How does a binder grip a surface where oily side chains lie among charged ones? This site on the DUF6894 domain-containing protein from Mesorhizobium spans a helix and the neighboring strands, and covering its hydrocarbon also takes water away from polar groups that then need new partners.

The target sequence is: MQRFYFDLYNTEHSQEDTEGQLFANRERAGMEALRILHDVARDEMPGGRHLTITVKVLDEKRDQIFEASLTLDSAWT

The starting binder, a nanobody, is: EVQLVESGGGVVQPGRSLRLSCAASGFTFQYYSMHWVRQAPGKGLEWIGNIGYFSSTKYNPSLKSLVTISRDDSTNTLYLQMNSLRAEDTAIYYCARSSGGYGPDLGYFDSWGKGTLVTVSS

Structure prediction before any mutation:
């Protein structure tokens, strides 16, 4: 079991994970990062806007080992 | 095992305020968007609002001026503050955890509490 941290970013904010969570390996932490990314996107999904969300996975030394991003751009034409 | 336990319900007079709590366990609370939903007698489910990431809150427009949602990640607790209660606010109040899955997910929430009854009566 290893401890991993999940730092979150959107267009205007950041949220540092100081608690972390234990996972068997980095692949499991990467899967959780994707789940978090989806949940943040659903929570923030607006109509007709630009949205960028990034989830960074850090190991116990706070070295970044994984990053997932989602960008939504929408406009009337 | 995911558990959500609501408390703080009871009988309250019209015009008063009430704070409900939802104790969460079995998952990493801070990694989930959390919601309040209510069901009045003989009615369908009504979404009250949520508190998600970056301390972001969203509310049902019809309830926005009457409710405030907050969370305390250090105690794994979700709160609902209700003000100026009216008889139509009588309902069972549930806390719920958002579904995080992709694909054909027909449910919005994957975990629910058993609810706490609020009765607004003079």
């Amino acid at each position: 079991m290893q401890r991993f941290y999940f730092d979150l970013y959107n267009t205007e904010h950041s949220q540092e994970d100081t608690e972390g969570q234990l996972f068997a390996n980095r692949e499991r932490a990467g899967m959780e990062a994707l789940r978090i990314l989806h949940d943040v996107a659903r929570d923030e999904m607006p109509g007709g806007r630009h949205l960028t969300i990034t989830v960074k996975v850090l190991d116990e030394k706070r070295d970044q080992i994984f990053e997932a991003s989602l960008t939504l751009d929408s406009a009337w034409t | 095992e995911v558990q959500l336990v609501e408390s703080g319900g009871g009988v309250v007079q019209p015009g008063r305020s009430l704070r409900l709590s939802c104790a969460a366990s079995g998952f990493t609370f801070q990694y989930y968007s959390m919601h309040w939903v209510r069901q009045a007698p003989g009615k369908g489910l009504e979404w009250i609002g949520n508190i998600g990431y970056f301390s972001s809150t969203k509310y049902n427009p019809s309830l926005k001026s009457l409710v405030t949602i907050s969370r305390d990640d250090s105690t794994n607790t979700l709160y609902l503050q209700m003000n100026s209660l009216r008889a139509e606010d009588t309902a069972i109040y549930y806390c719920a955890r958002s579904s995080g899955g992709y694909g054909p997910d027909l449910g919005y929430f994957d975990s629910w509490g058993k609810g706490t009854l609020v009765t607004v009566s003079s």

Residues are numbered sequentially along each chain, not by an antibody scheme. Every structure and outcome here is computed, with verdicts resting on predicted interface scores instead of measured affinities. Each candidate is made from, and compared with, the best design so far, called the incumbent.

Problem. In the binder's CDR1 loop, Tyr31 lies against target Phe6, Asp17, Gln21 and Ile36 and hydrogen-bonds to Asp17. In CDR2, Phe54 covers target strand residues Leu8 to Asn10 and His13 to Gln15. What does Y31H+F54I do?

Solution. It is predicted to weaken binding greatly, and no reliable bound arrangement emerges. Both replacements offer less nonpolar surface, which may be the cause, but their effects cannot be separated.

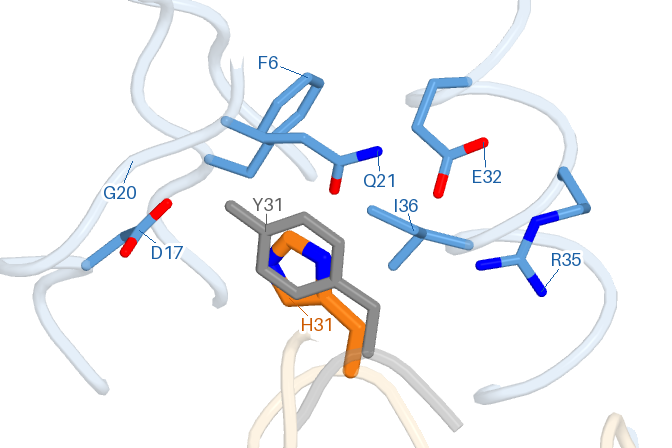
Y31H is shown with the old side chain gray, the new one orange, and target residues including Phe6, Asp17 and Ile36 blue. Only one of the repeated predictions is pictured each time, with dashes for its possible hydrogen bonds; the discussion ignores those that don't recur across predictions.

Problem. The binder's Tyr102, in CDR3, only grazes Leu34 on the target helix. How does Y102L fare?

Solution. It brings a large predicted gain and becomes the incumbent. Leu102 settles against target His38, although binder Phe54 loses a contact with target Glu44. The shorter, branched side chain probably fits the helix surface more easily.

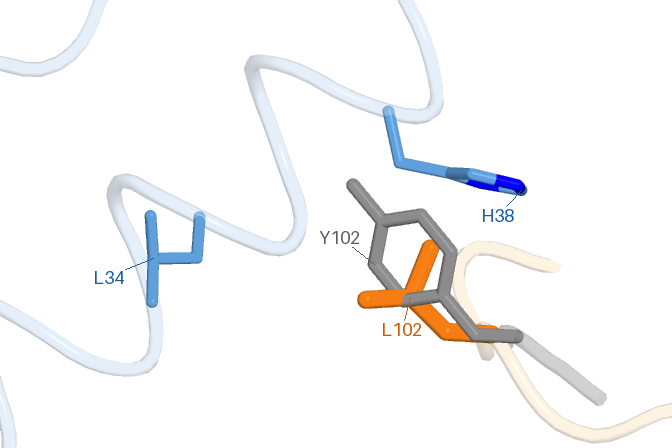
Y102L appears beside target Leu34 and His38.

Problem. Binder Phe54 covers the target strands, while Lys58, also in CDR2, forms a salt bridge with target Asp43 and bonds to its backbone. What follows from F54K+K58Q?

Solution. This candidate is far inferior by the score, and its placement is uncertain. Lysine lacks a flat packing face and glutamine cannot form a salt bridge, so either could be responsible.

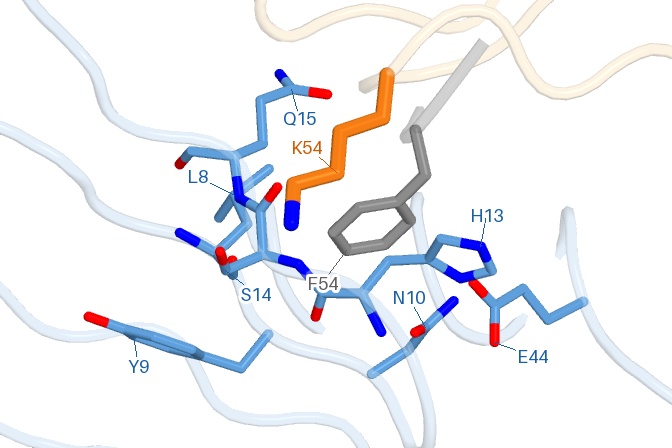
F54K, laid onto the earlier design's pose, is shown with target Leu8, Tyr9, His13 and Gln15.

Problem. Gly52 in the binder's CDR2 makes only glancing contact with target Asp43. What happens with G52Y?

Solution. The substitution is expected to hurt badly, and it yields no dependable complex. There may be no room for a ring, or the loop may need backbone angles that glycine adopts most easily.

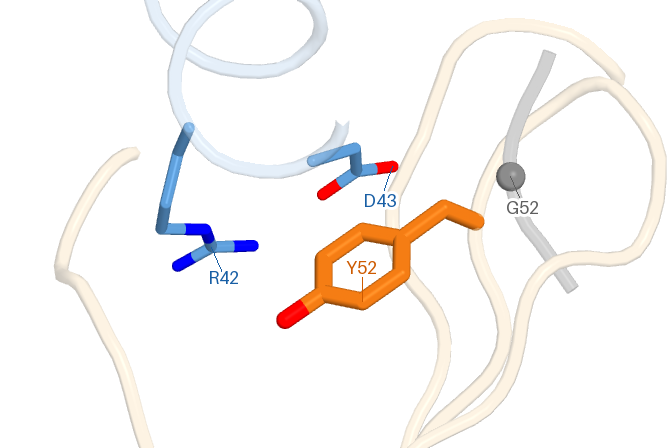
G52Y is drawn near target Arg42 and Asp43.

Problem. Ser33 in the binder's CDR1 hydrogen-bonds through its backbone to target Asp39. How does S33D compare?

Solution. It is predicted to be very harmful, with no trustworthy docking. Although the original bond uses the backbone, the new carboxylate would sit near target Asp39 and Asp43, making repulsion a likely cause.

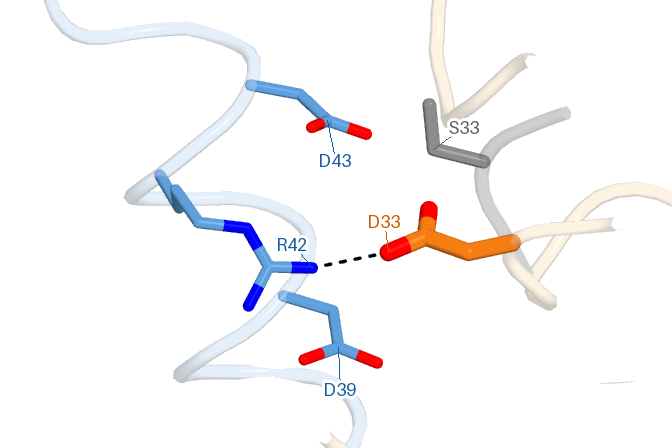
S33D is shown with target Asp39, Arg42 and Asp43.

Problem. Binder Tyr31 rests on the patch around target Phe6 and Ile36, and binder Phe54 on the strands. What about Y31I+F54Y?

Solution. The predicted loss is large, and the contacts cannot be assigned reliably. Isoleucine gives up a flat ring, while tyrosine adds a hydroxyl that needs space and a partner. Either might spoil the fit.

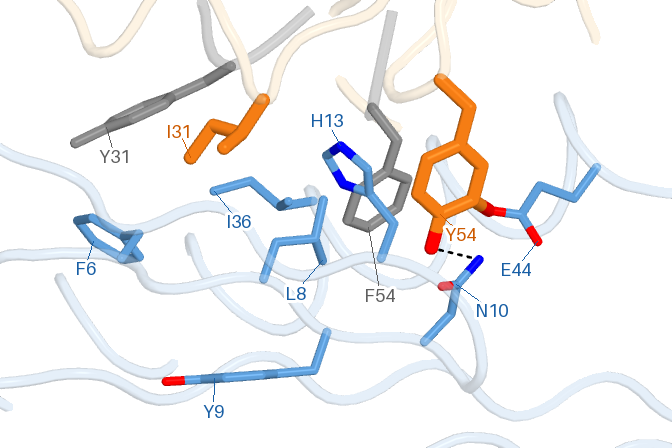
Y31I+F54Y appears among target Phe6, Leu8, His13 and Ile36.

Problem. Tyr53 in the binder's CDR2 touches target Leu8, Asp39 and Val40, hydrogen-bonding to Asp39, while binder Tyr31 bonds to target Asp17. What does Y31D+Y53R bring?

Solution. Binding is predicted to weaken sharply, leaving no convincing complex. Binder Asp31 may repel target Asp17, and arginine, despite a charge that suits the acidic helix, may not replace the packing of a ring.

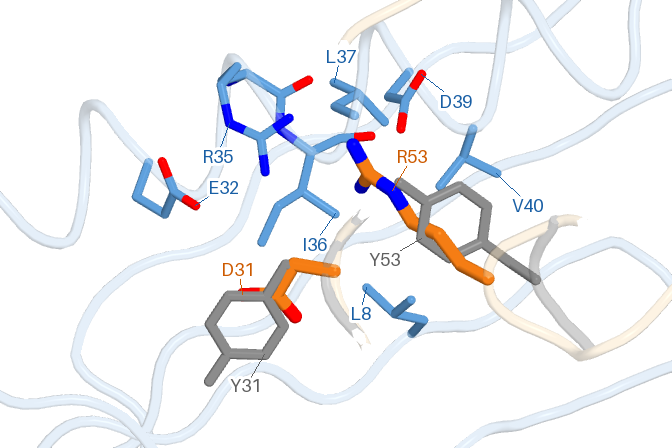
Y31D+Y53R, laid onto the earlier design's pose, is shown with target Leu8, Ile36, Asp39 and Val40.

Problem. The backbone of binder Ser33 bonds to target Asp39, and binder Leu102 leans on target His38. Where does S33E+L102Y land?

Solution. It is far inferior by the score and has no settled position on the target. Restoring tyrosine undoes an earlier predicted gain, and glutamate may add repulsion from the helix's acids.

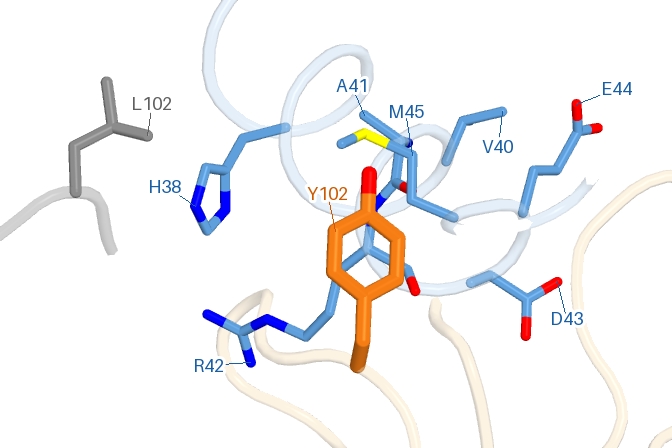
L102Y, laid onto the earlier design's pose, appears with target His38, Arg42 and Asp43.

Problem. Binder Tyr31 offers its hydroxyl to target Asp17 and its ring to the patch around target Phe6. What does Y31R do alone?

Solution. It produces a large predicted loss. Arg31 still touches target Phe6, forms a salt bridge with Asp17, and bonds to Gln21 and the Gly20 backbone. However, its packing shrinks, and binder Gln30 loses its bond to target Asp17. The new polar contacts apparently cannot make up for the ring.

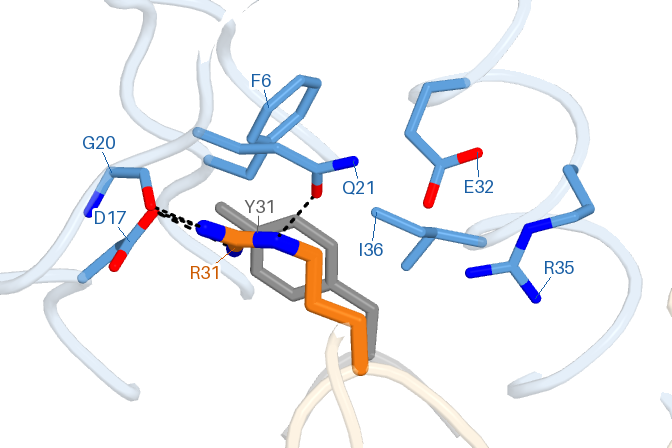
Y31R is drawn with target Phe6, Asp17, Gly20 and Gln21.

Problem. In the binder's CDR3, Ser99 brushes target Arg42, and the Gly100 backbone bonds to target His38. How does S99R+G100R perform?

Solution. The pair is expected to hurt considerably. The Arg99 backbone bonds to target Arg42, and Arg100 forms salt bridges with target Glu32 and Asp39 but presses against the positive Arg35. Meanwhile, binder Thr28, Gln30 and Tyr31 lose hydrogen bonds, with Gln30 finding new partners. Repulsion and a displaced CDR1 may outweigh the salt bridges.

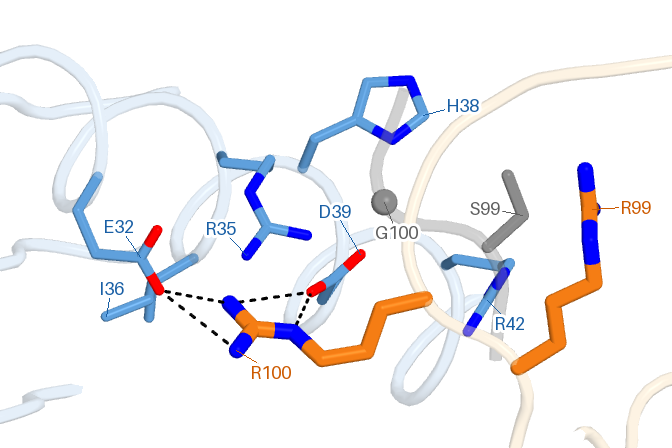
S99R+G100R is shown with target Glu32, Arg35, Asp39 and Arg42.

Problem. Binder Tyr31 contacts target Phe6, Gln21 and Ile36 and bonds to Asp17, while Gly107 in CDR3 skims target Arg42. What comes of Y31F+G107L?

Solution. This candidate is predicted to strengthen binding and becomes the incumbent, retaining Y102L. Phe31 gives up the bond to target Asp17 and the contact with Gln21 but reaches Leu8, while Leu107 still hardly meets target Arg42. Binder Thr28 gains packing against target Gln21, and binder Ser98 a bond to target Arg42. A wholly nonpolar ring may suit the oily patch better, though neither substitution is tested alone.

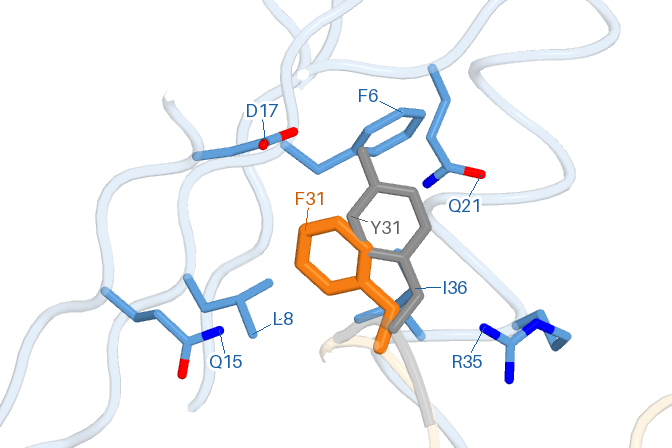
Y31F appears among target Phe6, Leu8, Asp17 and Ile36.

Problem. Binder Gln30 hydrogen-bonds to target Asp17, and the backbone of binder Ser33 to target Asp39. What is the effect of Q30R+S33E?

Solution. It is predicted to be very harmful, and no credible complex results. Arginine could in principle pair with target Asp17, but an acid at binder position 33 again risks repulsion.

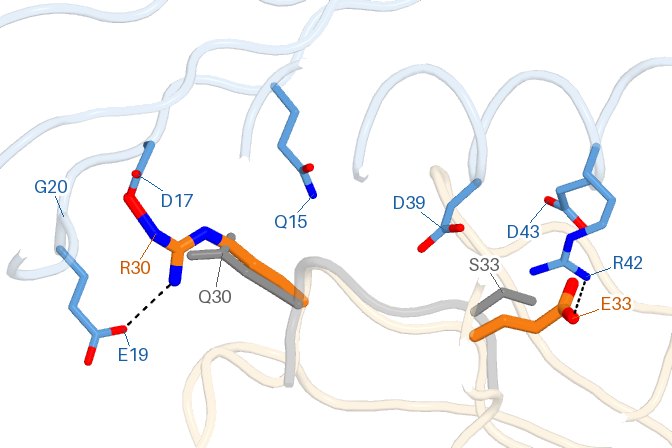
Q30R+S33E is drawn with target Asp17, Glu19, Asp39 and Asp43.

Problem. Binder Ser33 and Tyr53 both bond to target Asp39, with the ring also against target Leu8 and Val40. How does S33A+Y53R turn out?

Solution. The result is a large predicted loss, with the binder's position unresolved. Alanine can keep a backbone bond, so the missing tyrosine is a plausible cause, although the pair does not isolate it.

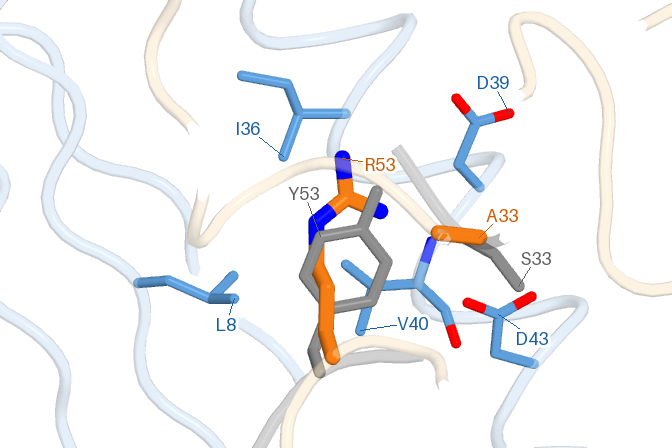
S33A+Y53R is shown near target Leu8, Asp39 and Val40.

Problem. In the incumbent, Phe31 sits against target Phe6, Leu8, Asp17 and Ile36, and Leu102 now spans target Leu34, Arg35 and His38. What does F31L+L102S do?

Solution. It is predicted to weaken binding substantially. Leu31 keeps only target Phe6 and Leu8, while Ser102 bonds to target Asp43, farther along the helix. Binder Ser33 and Asn50 lose their bonds to target Asp39 and Asp43, respectively. Reduced nonpolar packing seems to let the interface slip.

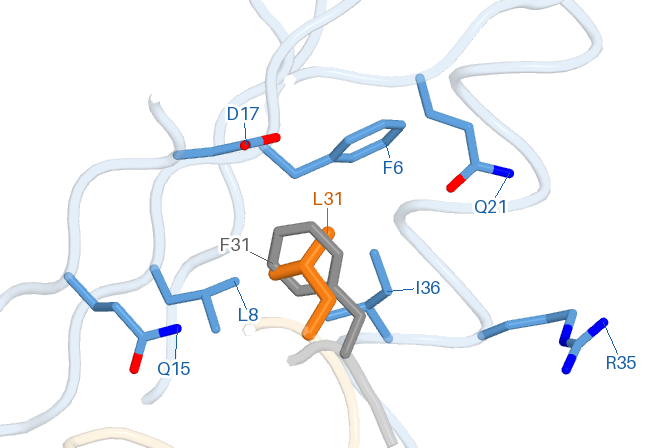
F31L appears with target Phe6, Leu8, Asp17 and Ile36.

Problem. Binder Ser33 holds target Asp39 through its backbone. What does S33E do by itself?

Solution. It is far inferior by the score, with no reliable bound structure. Glutamate alone thus suffices for a large predicted loss, as aspartate does, supporting the inference that negative charge is unwelcome here. Crowding may also contribute.

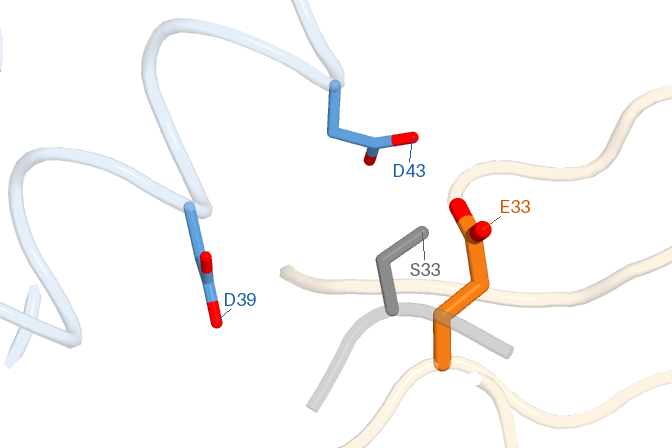
S33E is drawn beside target Asp39 and Asp43.

Problem. Binder Phe31 covers the patch around target Phe6, while binder Ser99 lightly touches target Arg35 and Arg42. What about F31R+S99Q?

Solution. These substitutions are expected to hurt greatly, and the complex is too uncertain to inspect. Loss of the ring fits the earlier Y31R result, while glutamine's share is unknown.

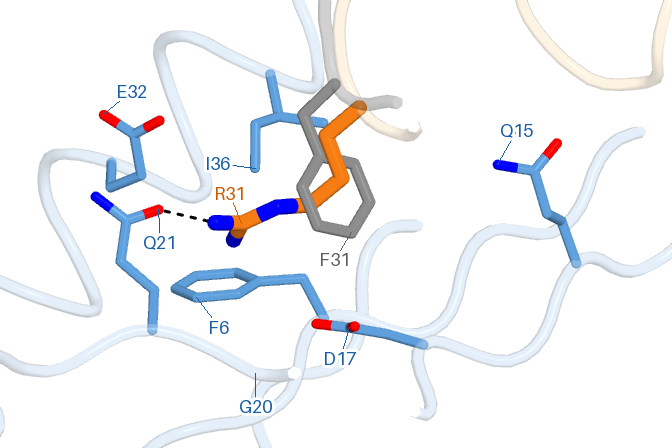
F31R is shown with target Phe6, Gln15, Asp17 and Ile36.

Problem. Binder Gly52 just reaches target Asp43, and its neighbor Tyr53 engages target Leu8, Asp39 and Val40. How does G52H+Y53L fare?

Solution. The predicted loss is severe, and no clear docking emerges. Histidine may crowd the loop, as suspected for G52Y, while leucine has no hydroxyl to offer target Asp39.

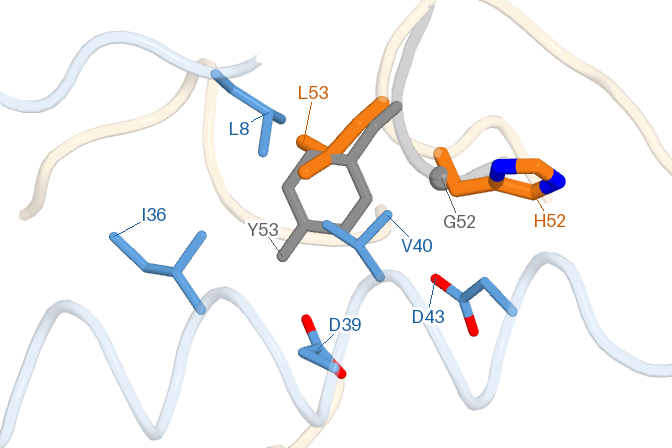
G52H+Y53L appears near target Leu8, Asp39, Val40 and Asp43.

Problem. Binder Phe31 lies over target Phe6, Leu8 and Ile36, and binder Gly52 sits at the edge of target Asp43. What follows from F31Q+G52K?

Solution. The combination is predicted to be highly harmful and gives no dependable placement. Glutamine probably suits the oily patch poorly, and lysine may be too bulky even with an acid nearby.

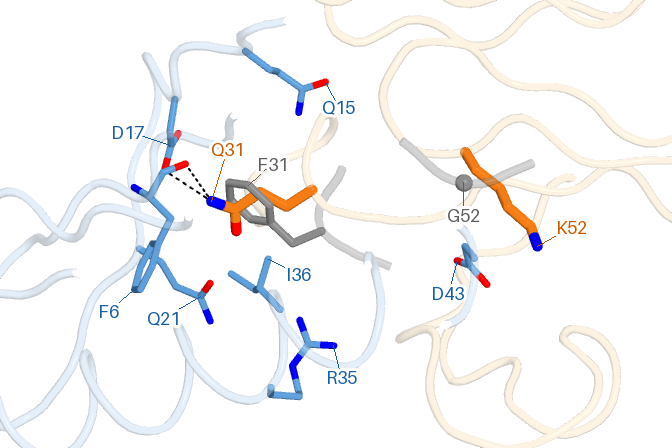
F31Q+G52K is drawn with target Phe6, Asp17, Ile36 and Asp43.

Problem. Binder Phe31 contacts target Phe6, Leu8, Asp17 and Ile36, whereas binder Ser99 only brushes target Arg35 and Arg42. Where does F31R+S99G stand?

Solution. It is far inferior by the score. Arg31 keeps target Phe6 and Ile36 and forms a salt bridge with Asp17, but misses Leu8. Gly99 makes no lasting contact, binder Leu102 leaves target Leu34, and binder Tyr108 loses its backbone bond to target Arg42. Arginine again seems a poor stand-in for the ring, and glycine may loosen CDR3.

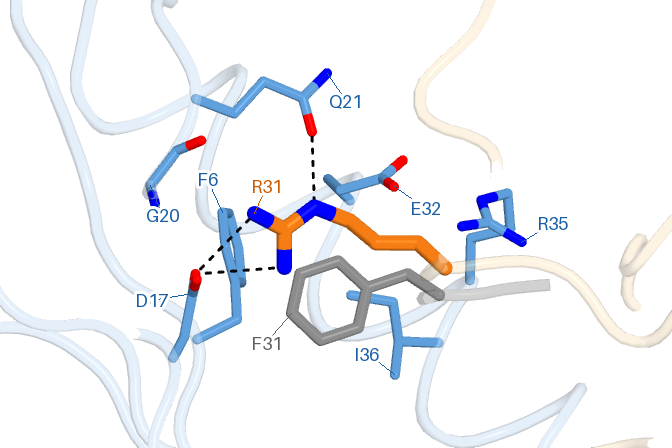
F31R appears among target Phe6, Asp17, Gly20, Gln21 and Ile36.

The best design overall is Y31F+Y102L+G107L, which is far superior to the start by the score and has a confidently predicted interface.

Its sequence is: EVQLVESGGGVVQPGRSLRLSCAASGFTFQFYSMHWVRQAPGKGLEWIGNIGYFSSTKYNPSLKSLVTISRDDSTNTLYLQMNSLRAEDTAIYYCARSSGGLGPDLLYFDSWGKGTLVTVSS

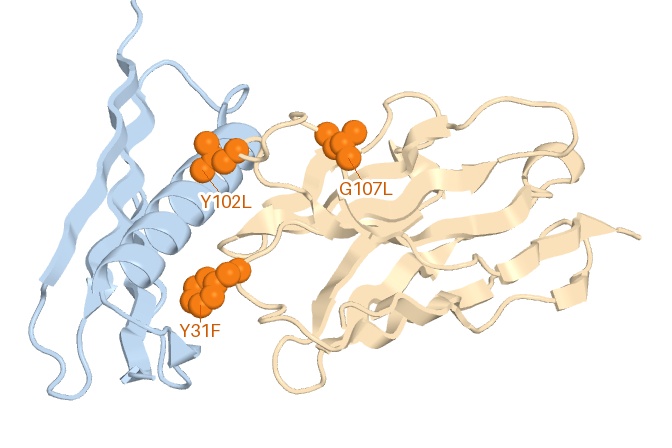
The whole final complex shows the target in pale blue and the binder in pale orange, with the side chains of Y31F+Y102L+G107L as orange spheres.

What, then, does this target want from a binder? The predictions favor aromatic packing across its strands and helix. That means a phenylalanine or tyrosine ring at binder position 31 over target Phe6 and Ile36, binder Tyr53 against target Leu8 and Val40 with a bond to Asp39, and binder Phe54 across the strands, although positions 53 and 54 are only ever changed in pairs of substitutions. The clearest single predicted gain is leucine at binder position 102, lying along the helix by target His38. Leucine at binder position 107 is compatible, but its own contribution is unknown.

Around this packing, the favored design gives the target's charges hydrogen-bonding partners: binder Gln30 for target Asp17, binder Ser33 and Ser98 for target Asp39, binder Ser98 and Tyr108 for target Arg42, and binder Asn50 and Lys58 for target Asp43. Within the binder, the predictions favor keeping glycine at 52 and avoiding acids at 33, arginine at 31, and paired arginines at 99 and 100. In these models, no candidate that adds a salt bridge makes up for the packing or hydrogen bonds it disturbs.